A leucine near the end of a target helix lies where both of the binder's contact helices meet the surface. It belongs to a hydrophobic patch, edged with charged residues, on an archaeal winged helix-turn-helix transcriptional regulator. The binder is a 64-residue minibinder. All structures and outcomes here are computed, with no measured affinity behind any statement about binding.

Target sequence: MKNELLILKALADETRLKIVELLIEGEKCVCEIFPYIKRTQSTISLQLEVLKKAGILDSKKQGRKVYYFISNNKIYSILELLGIKTDKKNKNNGNNKDYKNKTYKK

Starting binder: SSAYEEFEELAKRNPKQAERLLRFARRQIRIFRAASGEDASDGELDELVDALYELMVTVLRRLQ

The two are predicted to dock like this:
Amino acid sequence: MKNELLILKALADETRLKIVELLIEGEKCVCEIFPYIKRTQSTISLQLEVLKKAGILDSKKQGRKVYYFISNNKIYSILELLGIKTDKKNKNNGNNKDYKNKTYKK
Amino acid sequence: SSAYEEFEELAKRNPKQAERLLRFARRQIRIFRAASGEDASDGELDELVDALYELMVTVLRRLQ
């Protein structure tokens, strides 16, 4: 239960919620996040750390860049329940091929 | 004003989204009670409710 409370508190900030929303479609470096947020890069880096400590994000180094990604699948469920669309994660570009039980050629 | 009072004002402008958020909040409270049993402390529940209102306000502000 304490982890769930940390998650809720970390999402309860306009900047942090926007960062998480940007990462729905996949991993991004700070350079790809920065253009969408009217905050300094140092502020964005601090917010990314808050999100990591809450267990919402993780990071990995690829070449000279650090990429952030949503590391907890529960986050997608929370976002959908909040009314924030998350279809890109479930789409790792595979959704279209998995709708065979529907009339999907339409 | 408090997050509760701000939620009430924002909810007037976006009642369907506020209703969705309240359903989310009730779900989180049910999960908390199930995980904590009948003896969950009043302080822990209050902290959860506060966090839920802060989050719901955060979401509604972005819709305004």

That leucine is the target's Leu82, reached by Leu21 and Phe24 from the binder's second helix and by Leu55 and Val59 from its third. Each design below makes its swaps in the working design, the best binder so far, and is compared with it. The starting binder holds that role first.

Histidine in place of Ala35, with isoleucine in place of Leu48, leaves the prediction about level. His35 on the second helix rests on the target's Met1, and Ile48 on the third meets the target's Leu5, just as the old side chains did. The binder's Glu47 loses its salt bridge to the target's Lys9, with no clear net cost. Neither swap is kept.

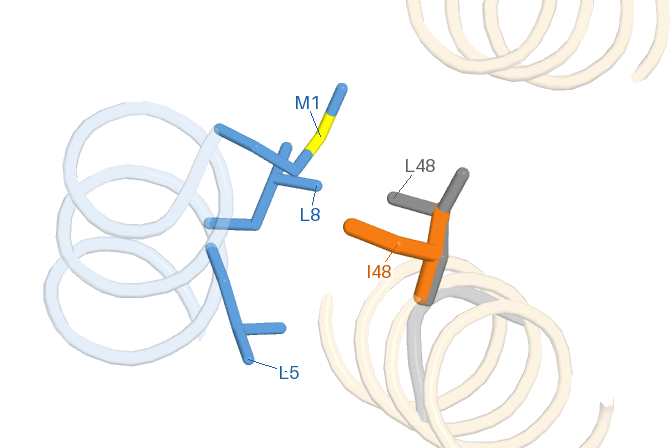
Isoleucine in place of Leu48 near the target's Met1, Leu5 and Leu8, with the old side chain gray, the new one orange and target residues blue. Here and below, any dashes link polar atoms that lie close in one sampled model; the text goes by what most predictions agree on, which may be fewer bonds.

Glutamate in place of Ala35, on its own, scores about the same as the working design. Like alanine, it lies against the target's Met1, and its charge finds no partner. Ala35 stays.

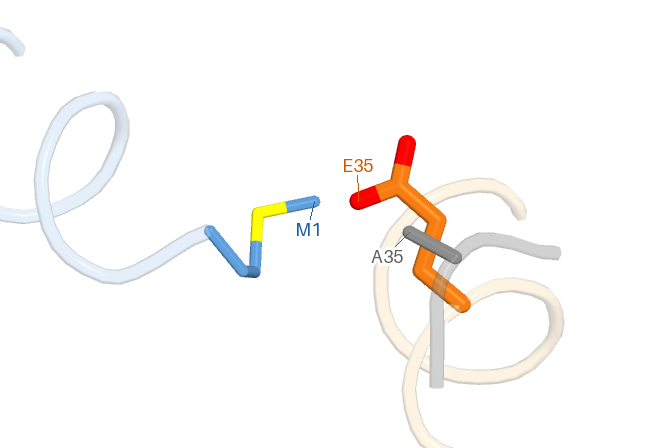
Glutamate in place of Ala35, beside the target's Met1.

With valine in place of Ile31, the prediction hardly moves. Neither side chain has a lasting contact with the target from this spot on the second helix, so removing a carbon presumably costs the interface little. The swap is dropped.

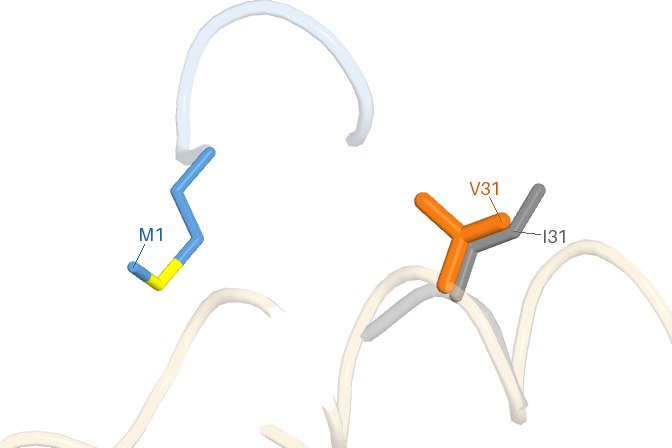
Valine in place of Ile31, shown with the target's Met1.

Phenylalanine in place of Leu21 makes a far poorer predicted binder. The ring still reaches the target's Leu82, but the binder's neighboring Arg20 loses touch with the target's Gly83. That small change does not explain so large a drop, though a rigid ring may fit badly in space that suits leucine. Leu21 remains.

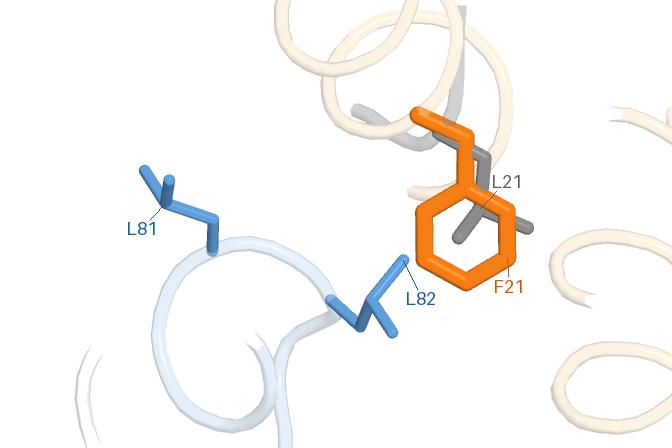
Phenylalanine in place of Leu21, near the target's Leu81 and Leu82.

A design with threonine in place of Phe32 and tyrosine in place of Leu55 comes out far behind in the prediction. Originally, Phe32 only grazes the target's Met1, while Leu55 sits among the target's Leu11, Ala12 and Leu82. The new complex cannot be placed reliably, so its contacts are unknown. Tyrosine may crowd the hydrophobic patch, or losing Phe32 may unsettle the binder itself. Both swaps are discarded.

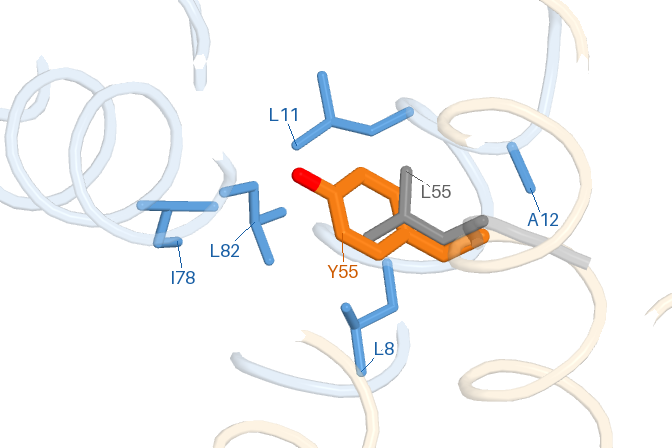
Tyrosine in place of Leu55, with the target's Leu8, Leu11, Ala12, Ile78 and Leu82.

Proline in place of Ala51 scores far below the working design. Alanine lightly brushes the target's Leu5, Leu8 and Lys9. Proline presses against Lys9, whose salt bridge with the binder's Glu47 disappears. That bridge was lost earlier without clear harm, so the likelier cause is distortion of the third helix, since proline cannot donate a backbone hydrogen bond. Alanine is retained.

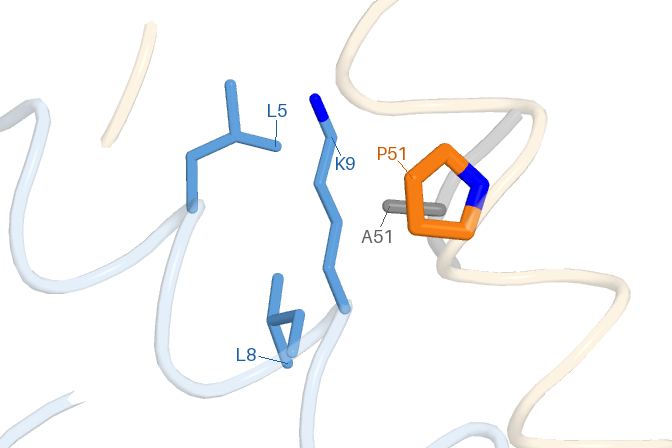
Proline in place of Ala51, facing the target's Leu5, Leu8 and Lys9.

Methionine in place of Phe24 gives a much poorer predicted binder. The phenylalanine ring spans the target's Leu8, Ile78, Leu81 and Leu82, whereas methionine keeps only Leu81. Being hydrophobic is apparently not enough here, as a slim, flexible chain covers less of the patch than a broad ring. Phe24 stays.

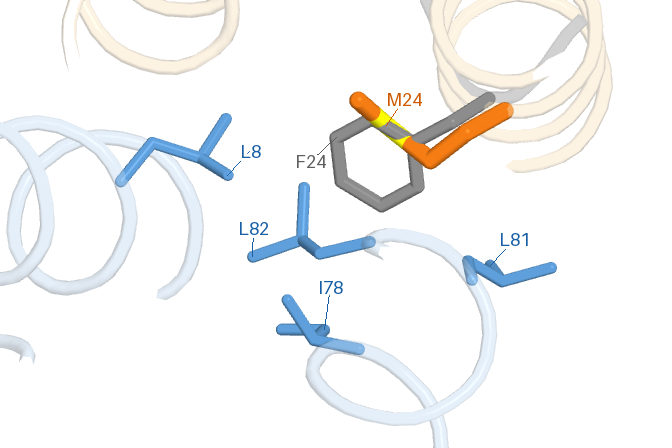
Methionine in place of Phe24, with the target's Leu8, Ile78, Leu81 and Leu82.

Isoleucine in place of Thr58 comes out ahead in the prediction. Threonine, on the third helix, lies against the target's Asp13, Glu14 and Leu17; isoleucine keeps the first two and trades Leu17 for Ala12. Exchanging a hydroxyl for more hydrocarbon plausibly improves the fit against this turn of the target.

Contacts shift elsewhere too. The binder's Gln28 gains the target's Leu8 as Phe24 loses it, Phe32 and Glu44 gain the target's Leu5 as Glu47 loses it, and Arg20 leaves the target's Gly83. Ile58 enters the working design.

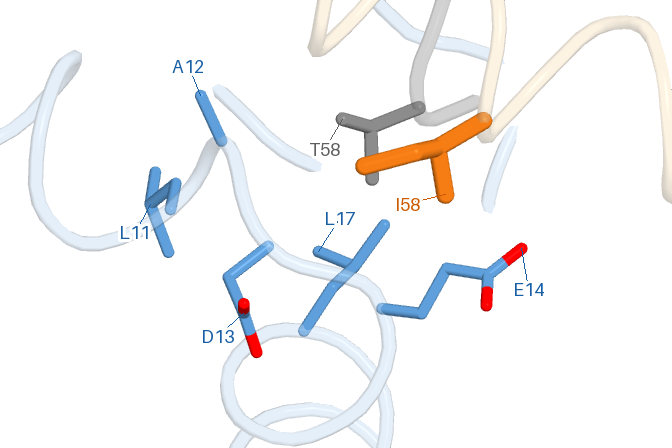
Isoleucine in place of Thr58, near the target's Ala12, Asp13, Glu14 and Leu17.

Leucine in place of Phe24, together with asparagine in place of Ser36, is a poorer predicted binder. Leucine holds the target's Leu81 but gives up Ile78 and Leu82. Asn36 settles against the target's Lys2, which serine only skimmed. The binder's Gln28 and Phe32 lose their new contacts, while Glu47 and Ala51 gain the target's Leu5 and Leu8 respectively. The methionine result makes the missing ring the likelier cause, though it is not isolated here. Neither swap is kept.

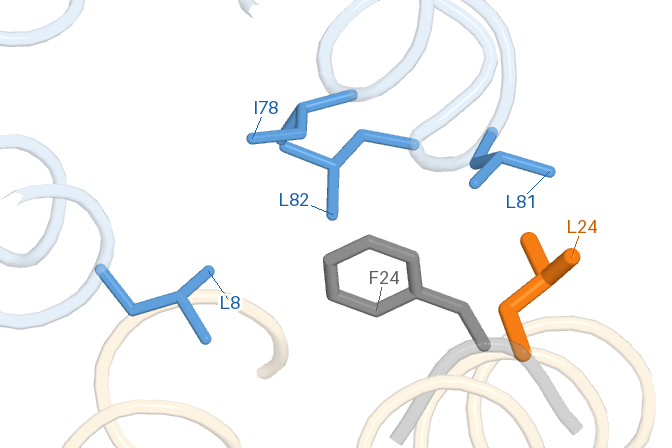
Leucine in place of Phe24, with the target's Leu8, Ile78, Leu81 and Leu82.

Glutamate in place of Arg61 makes no real difference to the prediction. Arginine forms a salt bridge from the end of the third helix to the target's Glu14, and glutamate has no stable partner. Since even reversing the charge is tolerated, the bridge probably contributes little, as is common for ion pairs open to water. Arg61 stays.

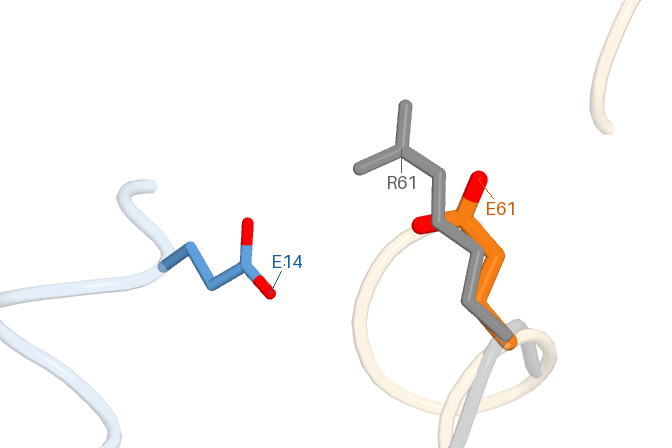
Glutamate in place of Arg61, shown with the target's Glu14.

Serine in place of Gln28, paired with glutamate in place of Ala35, yields a better predicted binder. Glutamine leans on the target's Leu8; serine instead touches the target's Glu4 and hydrogen-bonds to it. Where alanine only skirts the target's Lys2 and Glu4, Glu35 lies along Lys2, Asn3 and Glu4 and hydrogen-bonds to the backbone of the last two. The binder's Phe24 regains Leu8, Phe32 reaches Glu4, and Glu44 reaches Lys2.

A carboxylate suits the free backbone NH groups at the start of a helix, which may offset the like charge of Glu4 nearby. Yet Glu35 alone changed little in the starting binder, and Ser28 is not tested alone, so the credit belongs to the pair. Both join Ile58 in the working design.

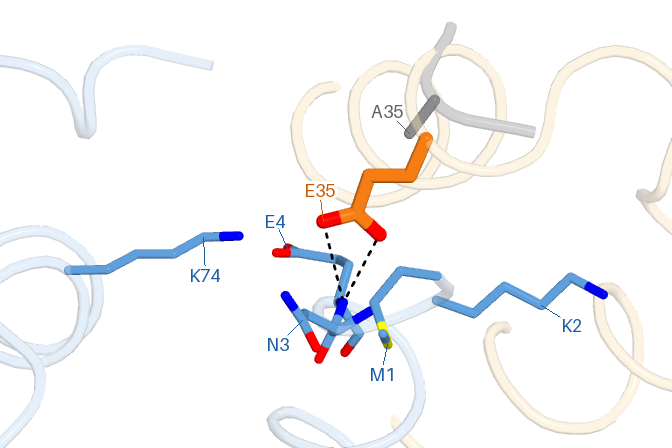
Glutamate in place of Ala35, near the target's Lys2, Asn3 and Glu4.

Arginine in place of Glu19, with valine in place of Ile31, scores level with the working design. Position 19 stays clear of the target with either charge. Ile31 now touches the target's Glu4, and the smaller valine does too. The binder's Arg20 gains a hydrogen bond to the backbone of the target's Glu80, while Glu35 slips off the target's Lys2. The swaps are set aside.

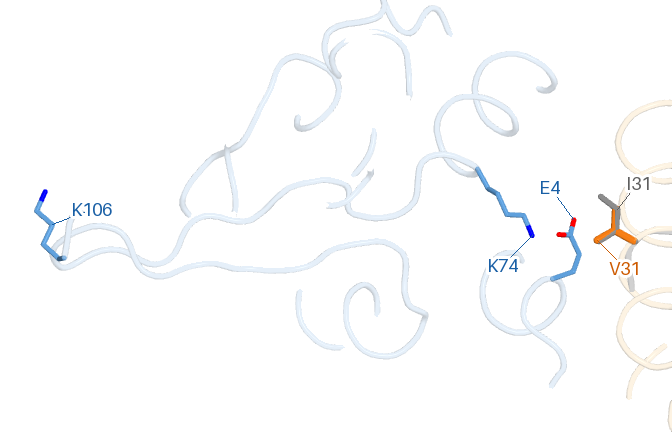
Valine in place of Ile31, with the target's Glu4, Lys74 and Lys106.

Combining glutamate in place of Arg27 with valine in place of Ile31 comes out neither ahead nor behind in the prediction. Arginine lies against the target's Leu81, a contact the shorter glutamate does not sustain. Valine again keeps the target's Glu4, which the binder's Leu48 now also reaches, and Glu35 loses the target's Lys2. These edge contacts seem dispensable, and the working design stands.

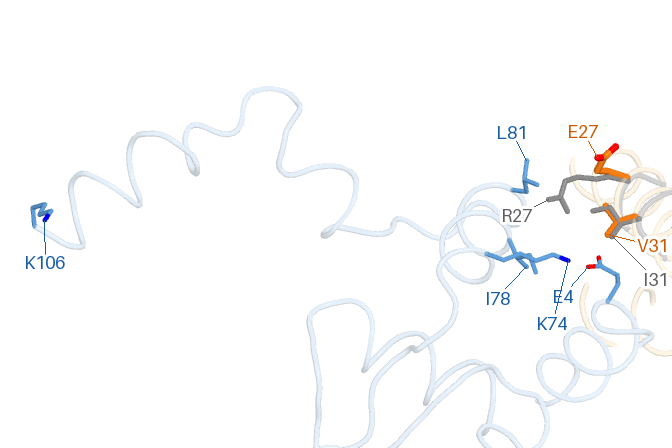
Valine in place of Ile31 and glutamate in place of Arg27, near the target's Glu4, Ile78 and Leu81.

Isoleucine in place of Leu55 is an equally good predicted binder, or close to it. Both isomers meet the target's Leu11, Ala12 and Leu82, with isoleucine exchanging Leu17 for Leu8. Meanwhile the binder's Phe24 loses Leu8 and Ile58 loses Ala12. The patch seems to accept either shape at this size, and Leu55 stays.

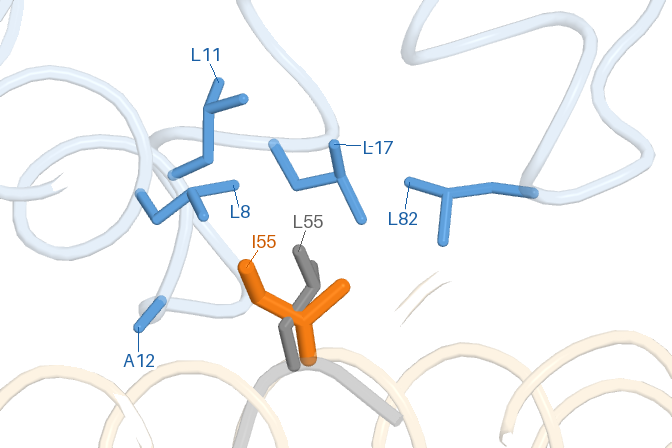
Isoleucine in place of Leu55, among the target's Leu8, Leu11, Ala12, Leu17 and Leu82.

Arginine in place of Ser28 and tryptophan in place of Leu52 together score far below the working design. Arginine turns serine's hydrogen bond with the target's Glu4 into a salt bridge, and tryptophan keeps leucine's contact with the target's Leu8. The binder's Glu35 and Glu47 pick up the target's Met1 and Leu5 respectively, but Phe24 loses Leu8, Ile78 and Leu82. The added bulk, from either swap or both, may lever the ring off its patch. Neither is carried forward.

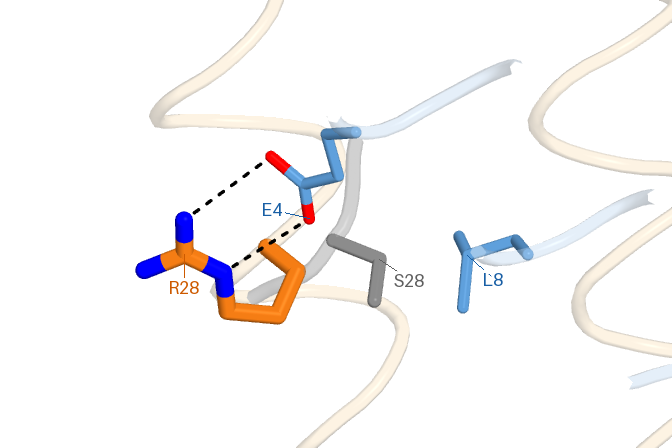
Arginine in place of Ser28, near the target's Glu4 and Leu8.

With tyrosine in place of Phe24 and lysine in place of Arg62, the design falls far behind in the prediction. Tyrosine keeps the target's Leu8, Leu81 and Leu82 but loses Ile78. Lysine preserves the salt bridge to the target's Glu21, without arginine's contact with Leu17. The binder's Ser28 lets go of the target's Glu4 and Arg27 leaves Leu81, although Arg20 bonds to the backbone of the target's Glu80. A hydroxyl may sit poorly in the hydrophobic patch, but lysine could share the blame. Both swaps are dropped.

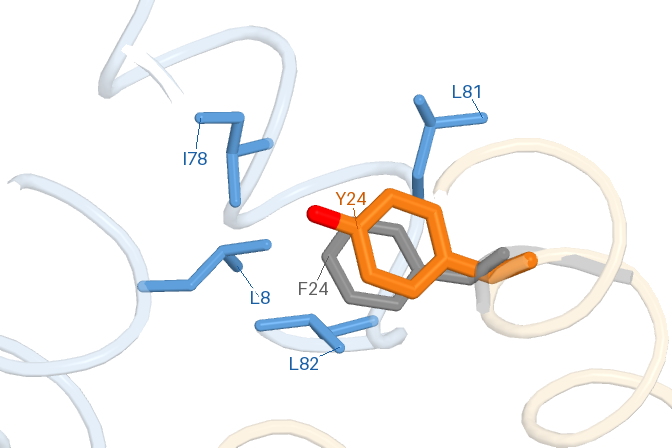
Tyrosine in place of Phe24, with the target's Leu8, Ile78, Leu81 and Leu82.

Taken alone, glutamate in place of Arg27 leaves the prediction essentially unchanged. The contact with the target's Leu81 goes, as does the one between the binder's Glu35 and the target's Lys2. This supports the view that position 27 contributes little, and arginine stays.

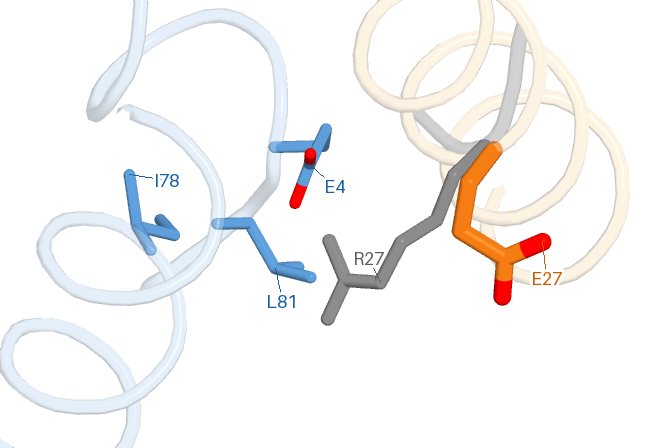
Glutamate in place of Arg27, shown with the target's Glu4, Ile78 and Leu81.

Arginine in place of Glu54 scores on a par with the working design. From the third helix, glutamate just brushes the target's Ala12, while arginine rests on it and hydrogen-bonds to its backbone. The binder's Glu35 and Leu55 lose the target's Lys2 and Leu17 respectively, which may cancel any gain. The swap is not adopted.

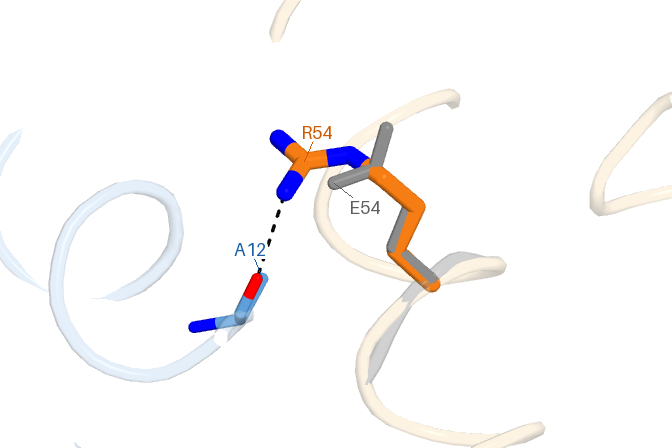
Arginine in place of Glu54, beside the target's Ala12.

Leucine in place of Phe24, with valine in place of Ile58, is a far poorer predicted binder. Leucine retains the target's Leu81 and Leu82 but misses Leu8 and Ile78. Valine keeps the target's Asp13 and gains Leu17, giving up Ala12 and Glu14. The binder's Arg27 also loses Leu81, and Ser28 and Ile31 no longer rest against the target's Glu4. Shrinking both side chains probably loosens the fit, though their shares cannot be separated. Neither is kept.

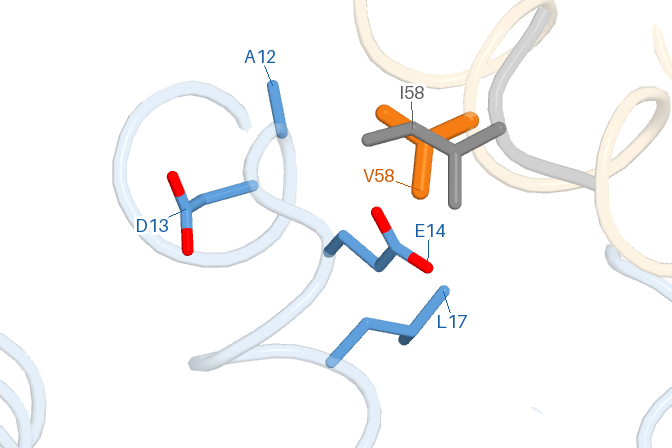
Valine in place of Ile58, near the target's Ala12, Asp13, Glu14 and Leu17.

The best design overall carries serine in place of Gln28, glutamate in place of Ala35 and isoleucine in place of Thr58. It is a far better predicted binder than the start, and its interface is modelled with confidence.

Final binder: SSAYEEFEELAKRNPKQAERLLRFARRSIRIFRAESGEDASDGELDELVDALYELMVIVLRRLQ

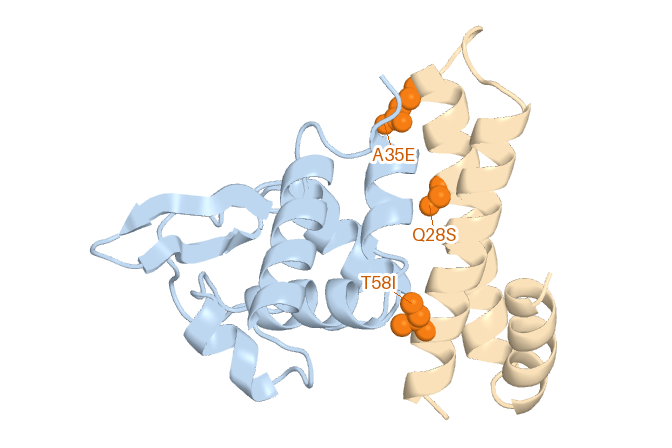
The whole final complex, with the target pale blue, the binder pale orange and the side chains that differ from the start as orange spheres.

The predictions favor a binder that covers the target's Leu8, Ile78, Leu81 and Leu82 with phenylalanine at position 24. Every design replacing that ring loses Ile78 and scores lower, although only methionine is tested alone. Around the ring, they favor leucine at binder position 21, leucine or isoleucine at 55, and isoleucine over threonine at 58, against the target's Ala12 to Glu14. At the start of the target's first helix, they favor a polar pair: Ser28 bonding to the target's Glu4, and Glu35 bonding to the backbone of its Asn3 and Glu4.

Binder positions 19, 27, 31, 54 and 61 tolerate the swaps tried, and extra polar contacts at the edge do not by themselves improve predicted binding. The predictions argue against proline at 51 and phenylalanine at 21. Less certainly, because those swaps come in pairs, they also argue against bulky side chains at 28, 52 and 55, where the binder lies close to the target's hydrophobic patch.